# Tuning an antibody Fv against yeast Hsp42

The target was the small heat shock protein domain of Hsp42 from Saccharomyces cerevisiae. The site combined part of its beta-strand surface with neighbouring loops.

Target sequence: RMDLPFSPEVNVYDTEDTYVVVLALPGANSRAFHIDYHPSSHEMLIKGKIEDRVGIDEKFLKITELKYGAFERTVKFPVLPRIKDEEIKATYNNGLLQIKVPKIVNDTEKPKPKKRIAIE

Starting Fv: VH: QVQLVQSGAEVKKPGASVKVSCKGSGYDFTDYSIHWVRQAPGQRLEWIGEIFPLWGSTYYNQKFKGRVTLTVDISASTAYMELSSLRSEDTAVYYCARLLADENGGIAFDVWGQGTLVTVSS VL: DVVMTQSPLSLPVTPGEPASISCRSSQSLLDSDGNNFLNWYLQKPGQSPQLLIYGASNRESGVPDRFSGSGSGTDFTLKISRVEAEDVGVYYCMQVGQYPITFGQGTKVEIK

Every structure and outcome here came from a model prediction, not an experiment. Numbering is sequential along each chain. Binder residues are marked heavy or light, and all others belong to the target.

At the start, heavy F52 and W55 covered F77 and P78, while heavy L99 and I107 lay against V79 and L80. Heavy D31 formed a salt bridge with K76, as did light D31 with R82.

## The P78 to R82 loop and its surroundings

The first mutant, heavy S33Q/light G97N, was predicted to associate more readily than the starting Fv. In CDR-H1, serine had only grazed P78, whereas the longer glutamine rested on it and hydrogen bonded to the L80 backbone. In CDR-L3, asparagine added hydrogen bonds to R82 where glycine had no steady contact. Either change could have helped, and both went into the current lead.

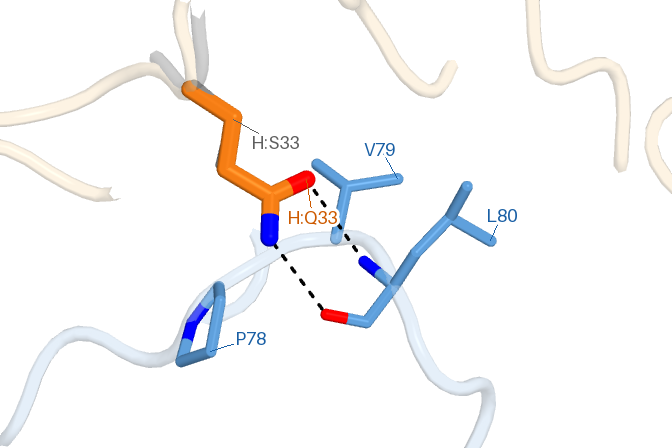
Heavy S33Q beside P78, V79 and L80, with the old side chain gray, the new one orange and target residues blue. These views use one predicted model apiece and draw its polar contacts as dashes; the text follows the consensus of the predictions, so the two can differ.

Heavy G105S/light Y99R was likely on par with the current lead and was not kept. Heavy 105 made no lasting contact either way. At light 99, arginine gave up the tyrosine's packing on L80 but stayed on P81 and made a backbone hydrogen bond to N106, perhaps an even trade.

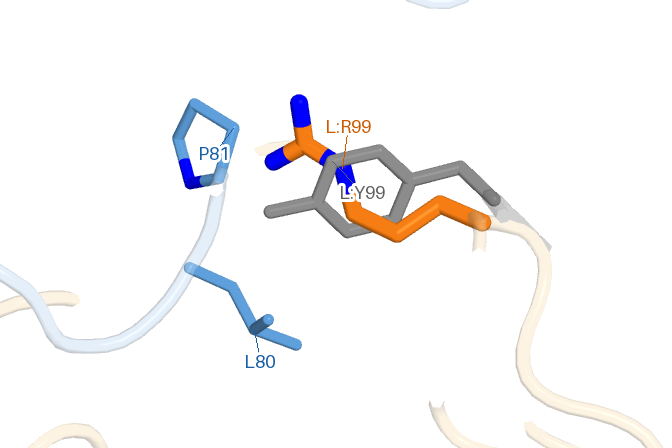
Light Y99R with target L80 and P81.

The model suggested that heavy D31Y/light F37E probably hindered recognition. Tyrosine still lay against K76 but could not replace the salt bridge. Glutamate, despite its complementary charge, hardly reached R82, which the phenylalanine ring had packed against. Either loss may have mattered.

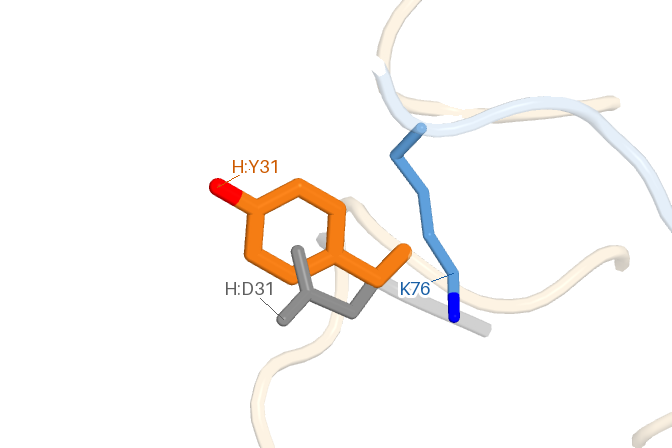
Heavy D31Y with target K76.

Heavy L54E/G105E with light N97G/I101L probably associated less readily, by prediction. Neither glutamate found a firm partner, although the new leucine settled against L80. Glycine at light 97 kept the backbone hydrogen bond to R82 but lost the asparagine's additional one, a plausible cost that this mutant did not isolate.

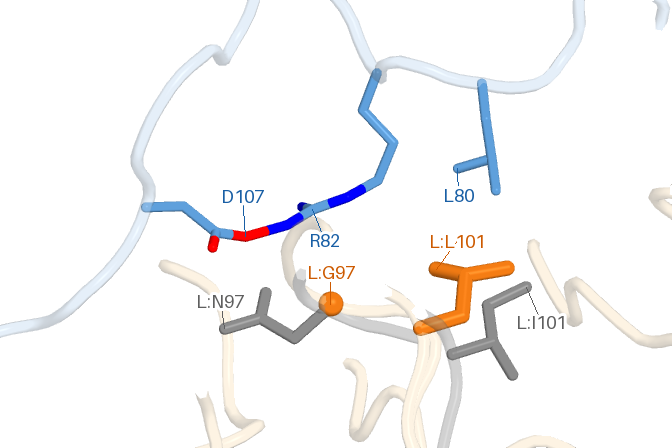
Light N97G/I101L with target L80, R82 and D107.

Heavy D28T/L100V/A101G with light L30V gave a better predicted binder and became the current lead. In CDR-H3, alanine's packing on V79 gave way to glancing glycine contacts with S40, H42 and V79, and the adjacent valine brushed V79. Heavy 28 and light 30 stayed off the target. Heavy S57 gained a hydrogen bond to D14, but so had the previous two mutants, leaving the gain without a clear explanation.

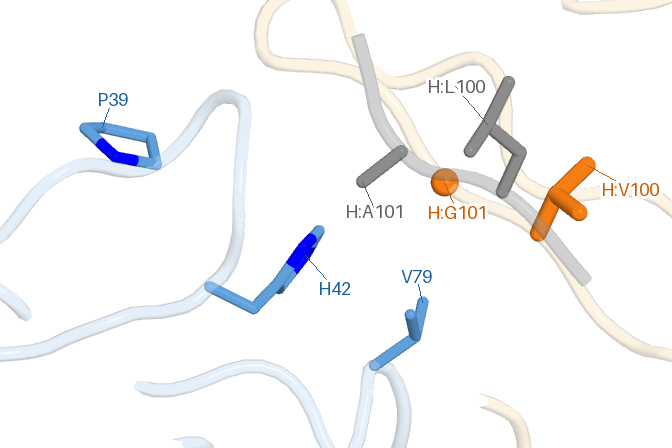
Heavy L100V/A101G with target P39, H42 and V79.

## The light chain side

According to the model, light D33R/Y99R hindered recognition. Arginine at light 33, previously a position without steady contact, formed a salt bridge with D85 and backbone hydrogen bonds along T108 to K110. However, light 99 lost its bond to N106, and light V96 came off L80. The new peripheral contacts apparently could not compensate.

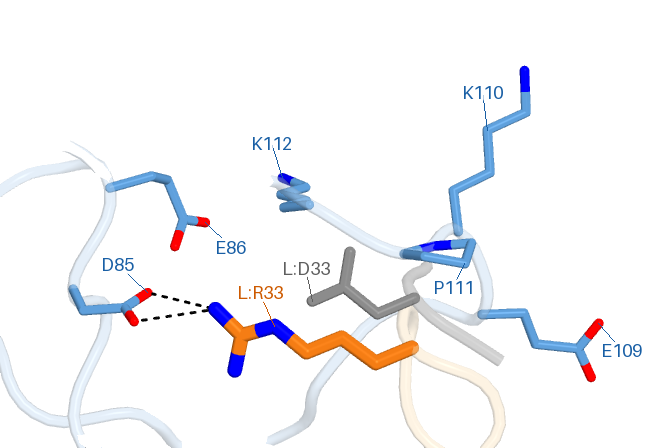
Light D33R with target D85, E86 and E109 through K112.

Light D31N was expected to associate as readily as the current lead, which stayed in place. Both aspartate and asparagine only skimmed R82, so the charge seemed to contribute little in this background.

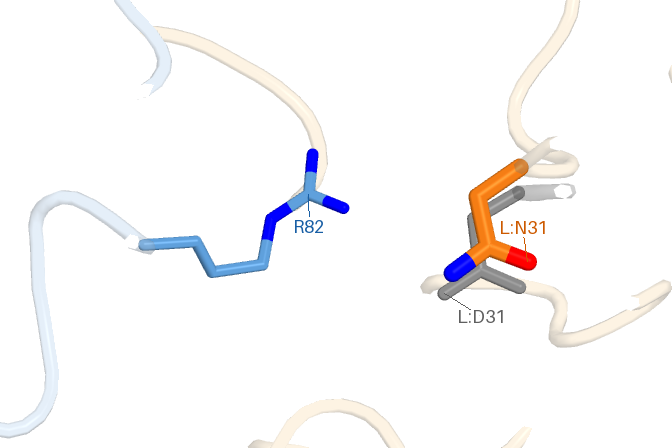
Light D31N with target R82.

Light Y99R/I101L made a poorer predicted binder. Leucine packed more closely on L80 than isoleucine had, and arginine stayed on P81, but the N106 backbone bond and the light V96 contact with L80 disappeared again. In the earlier mutant that tolerated this arginine, the N106 bond had been present.

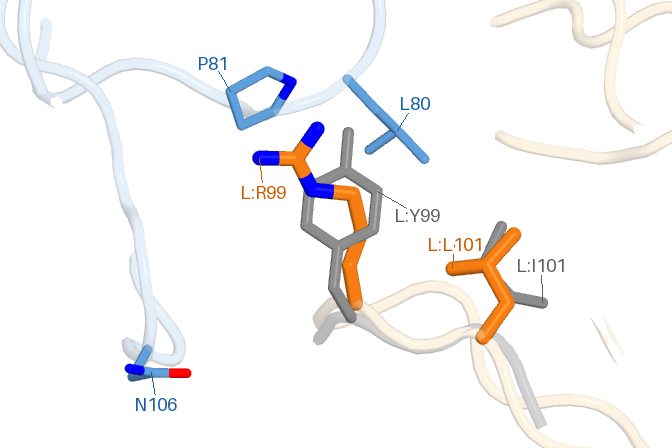
Light Y99R/I101L with target L80, P81 and N106.

Heavy T30A with light V30L/Y99Q/I101L weakened recognition in the model. Position 30 had no steady contact in either chain, and light L101 again met L80. Glutamine only brushed L80, P81 and N106, making the loss of the tyrosine's packing and backbone bond the likeliest cause.

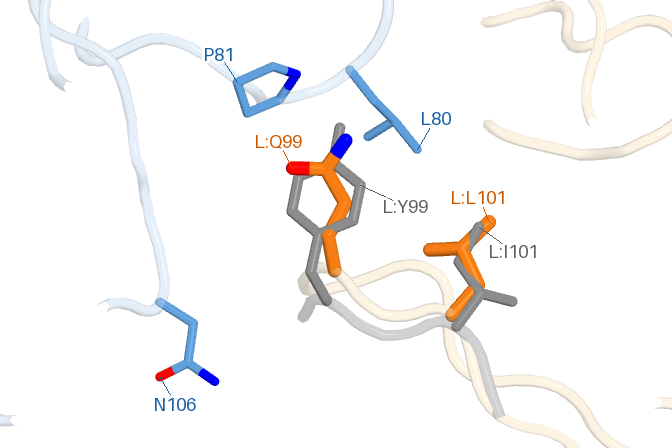
Light Y99Q/I101L with target L80, P81 and N106.

## Either side of L80

Heavy Q33I was predicted to associate far less readily than the current lead. Isoleucine packed along P78, V79 and L80, but its hydrocarbon side chain could not hydrogen bond to the L80 backbone. As a lone change, it suggested that satisfying this backbone mattered more than extra packing. Even a hydrophobic loop has polar main-chain groups that are costly to bury unpaired.

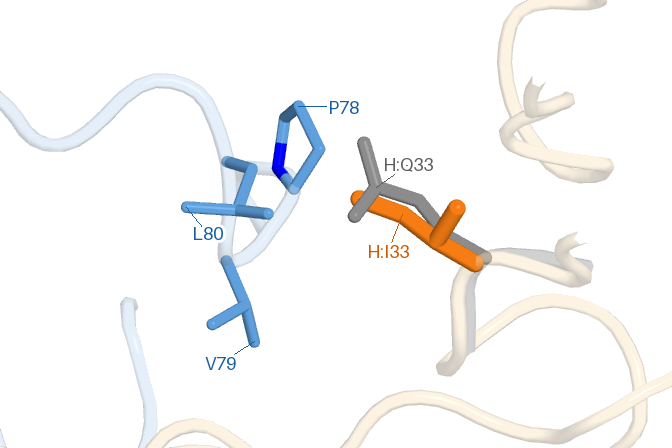
Heavy Q33I with target P78, V79 and L80.

Heavy Q33E/light Y99H was computed to be a far poorer binder. Glutamate did hydrogen bond to the V79 and L80 backbone, but it put a charge among nonpolar residues, where shedding water may have been expensive. Histidine lay against L80 and P81 without the N106 bond, so the blame could not be assigned to one change.

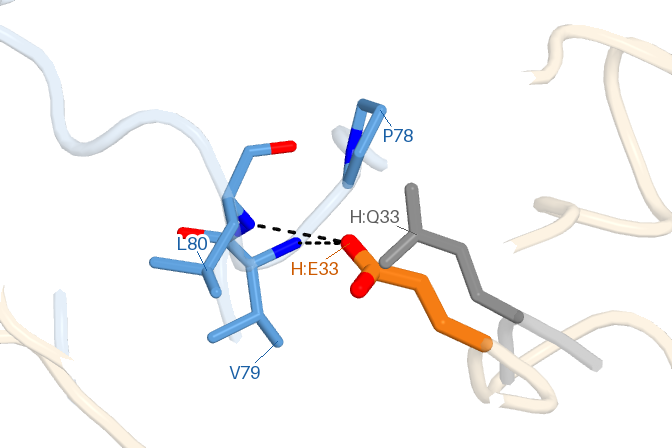
Heavy Q33E with target P78, V79 and L80.

The model indicated that heavy Q33F/light Q27K severely hindered recognition. It found no reliable placement for the Fv, so new contacts could not be read. Light Q27 had made no steady contact, which pointed tentatively to the bulky ring replacing the hydrogen-bonding amide at heavy 33.

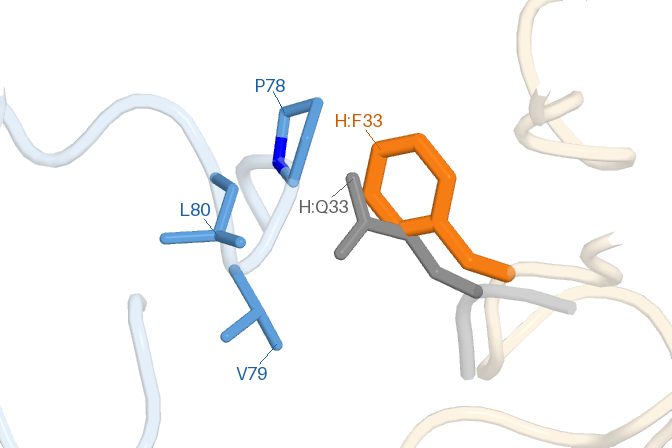
Heavy Q33F with target P78, V79 and L80.

Light Y99Q alone was predicted to associate less readily. Glutamine lost both the P81 packing and the N106 bond, merely grazing V105, and light V96 left L80. The tyrosine ring may have helped hold CDR-L3 in position for these contacts.

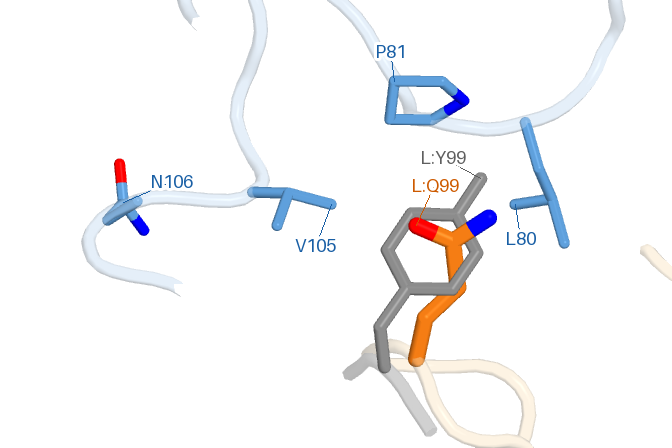
Light Y99Q with target L80, P81, V105 and N106.

Heavy Q33V/E103Q was expected to be a much poorer binder, and its pose was too uncertain to interpret. In the current lead, heavy E103 had rested on P39 and S40. Its role was not isolated, but valine, like isoleucine, lacked any side-chain group that could bond to the L80 backbone.

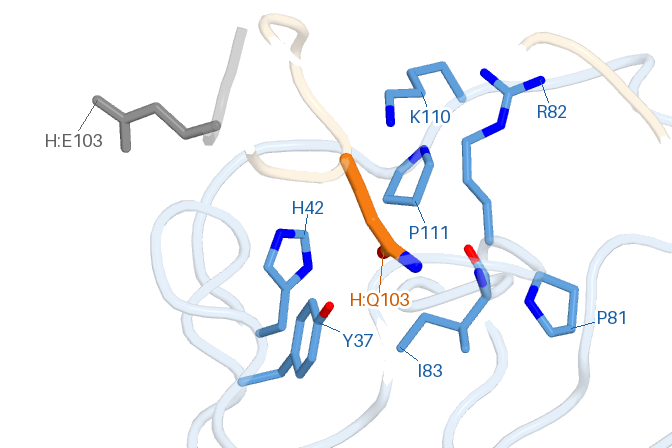
Heavy E103Q, with the earlier binder overlaid on the mutant's pose, among target residues including Y37, H42, P81 and R82.

## CDR-H2 and the strand surface

Heavy F52L sharply reduced recognition in the model. Phenylalanine had spanned F77 and P78, whereas leucine reached only P78. Nearby, heavy Q33 stopped packing on P78, and heavy D31 and L54 came off K76. The broad, flat ring seemed to seat its neighbours in a way that hydrophobicity alone did not.

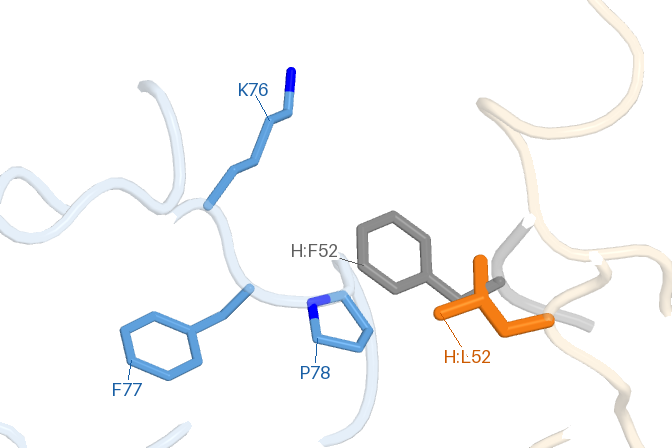
Heavy F52L with target K76, F77 and P78.

Heavy W55Y was predicted to associate slightly more readily and became the current lead. Tyrosine retained the packing on V12, D14, Y19 and P78, gave up F77, and added a hydrogen bond to the K76 backbone. That bond may have contributed, though the margin was small.

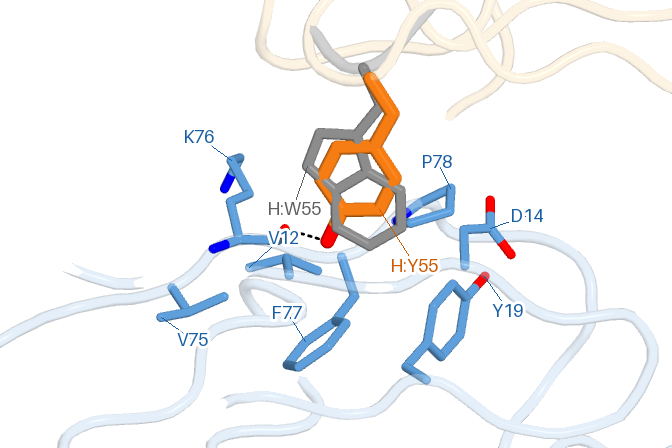
Heavy W55Y with target V12, D14, Y19 and V75 through P78.

Heavy Q33S/Y55W/V100L with light N97G, all returns to starting residues, gave a far poorer predicted binder. Serine lost the L80 backbone bond, glycine kept only its backbone bond to R82, and leucine had no steady contact. Tryptophan regained F77 and this time also bonded to the K76 backbone, so that bond was not unique to tyrosine. The losses at heavy 33 and light 97 seemed the best explanation.

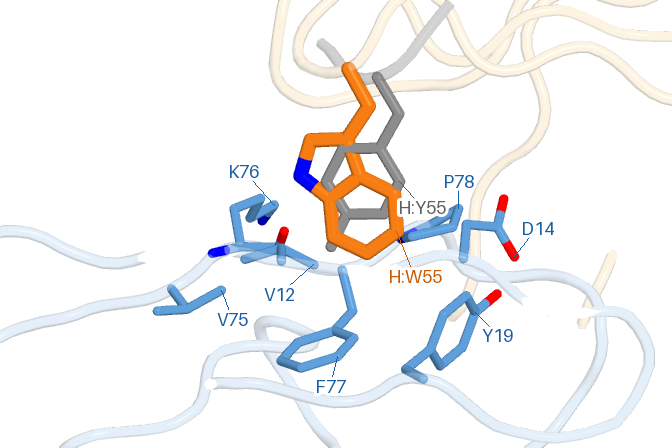
Heavy Y55W with target V12, D14, Y19 and V75 through P78.

## What the site favored

The best design was the lead obtained with heavy W55Y, carrying heavy D28T/S33Q/W55Y/L100V/A101G and light L30V/G97N. It was predicted to bind far better than the start, with a confidently modelled interface.

Final Fv: VH: QVQLVQSGAEVKKPGASVKVSCKGSGYTFTDYQIHWVRQAPGQRLEWIGEIFPLYGSTYYNQKFKGRVTLTVDISASTAYMELSSLRSEDTAVYYCARLVGDENGGIAFDVWGQGTLVTVSS VL: DVVMTQSPLSLPVTPGEPASISCRSSQSLVDSDGNNFLNWYLQKPGQSPQLLIYGASNRESGVPDRFSGSGSGTDFTLKISRVEAEDVGVYYCMQVNQYPITFGQGTKVEIK

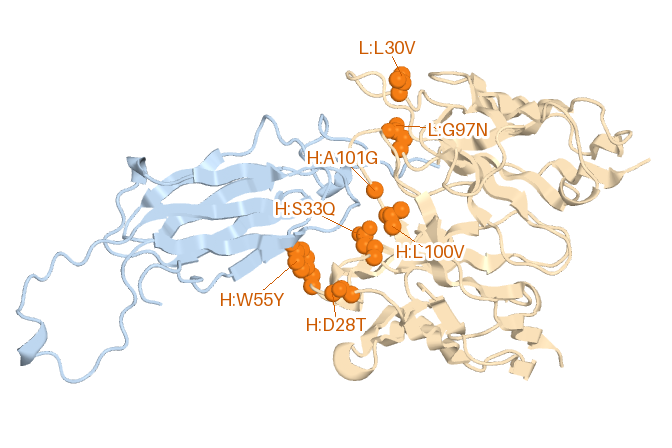
The final complex, with the target pale blue, the binder pale orange and side chains that differ from the start as orange spheres.

The predictions favored nonpolar packing around the P78 to R82 loop, supported by neutral hydrogen-bonding side chains. Heavy L99, heavy I107 and light V96 covered L80, while glutamine at heavy 33 reached its backbone. Asparagine at light 97 suited R82, although it was never tested alone. Aromatic rings were preferred on the flanks: phenylalanine at heavy 52 over F77 and P78, tyrosine narrowly over tryptophan at heavy 55 on the strands, and tyrosine at light 99 against P81.

The clearest things to avoid were a hydrophobic side chain at heavy 33 and loss of the ring at heavy 52, followed by replacement of light Y99. Mutants with new acidic residues also tended to fare worse, though always alongside other changes. Extra contacts at the rim did not make up for predicted losses around the central loop.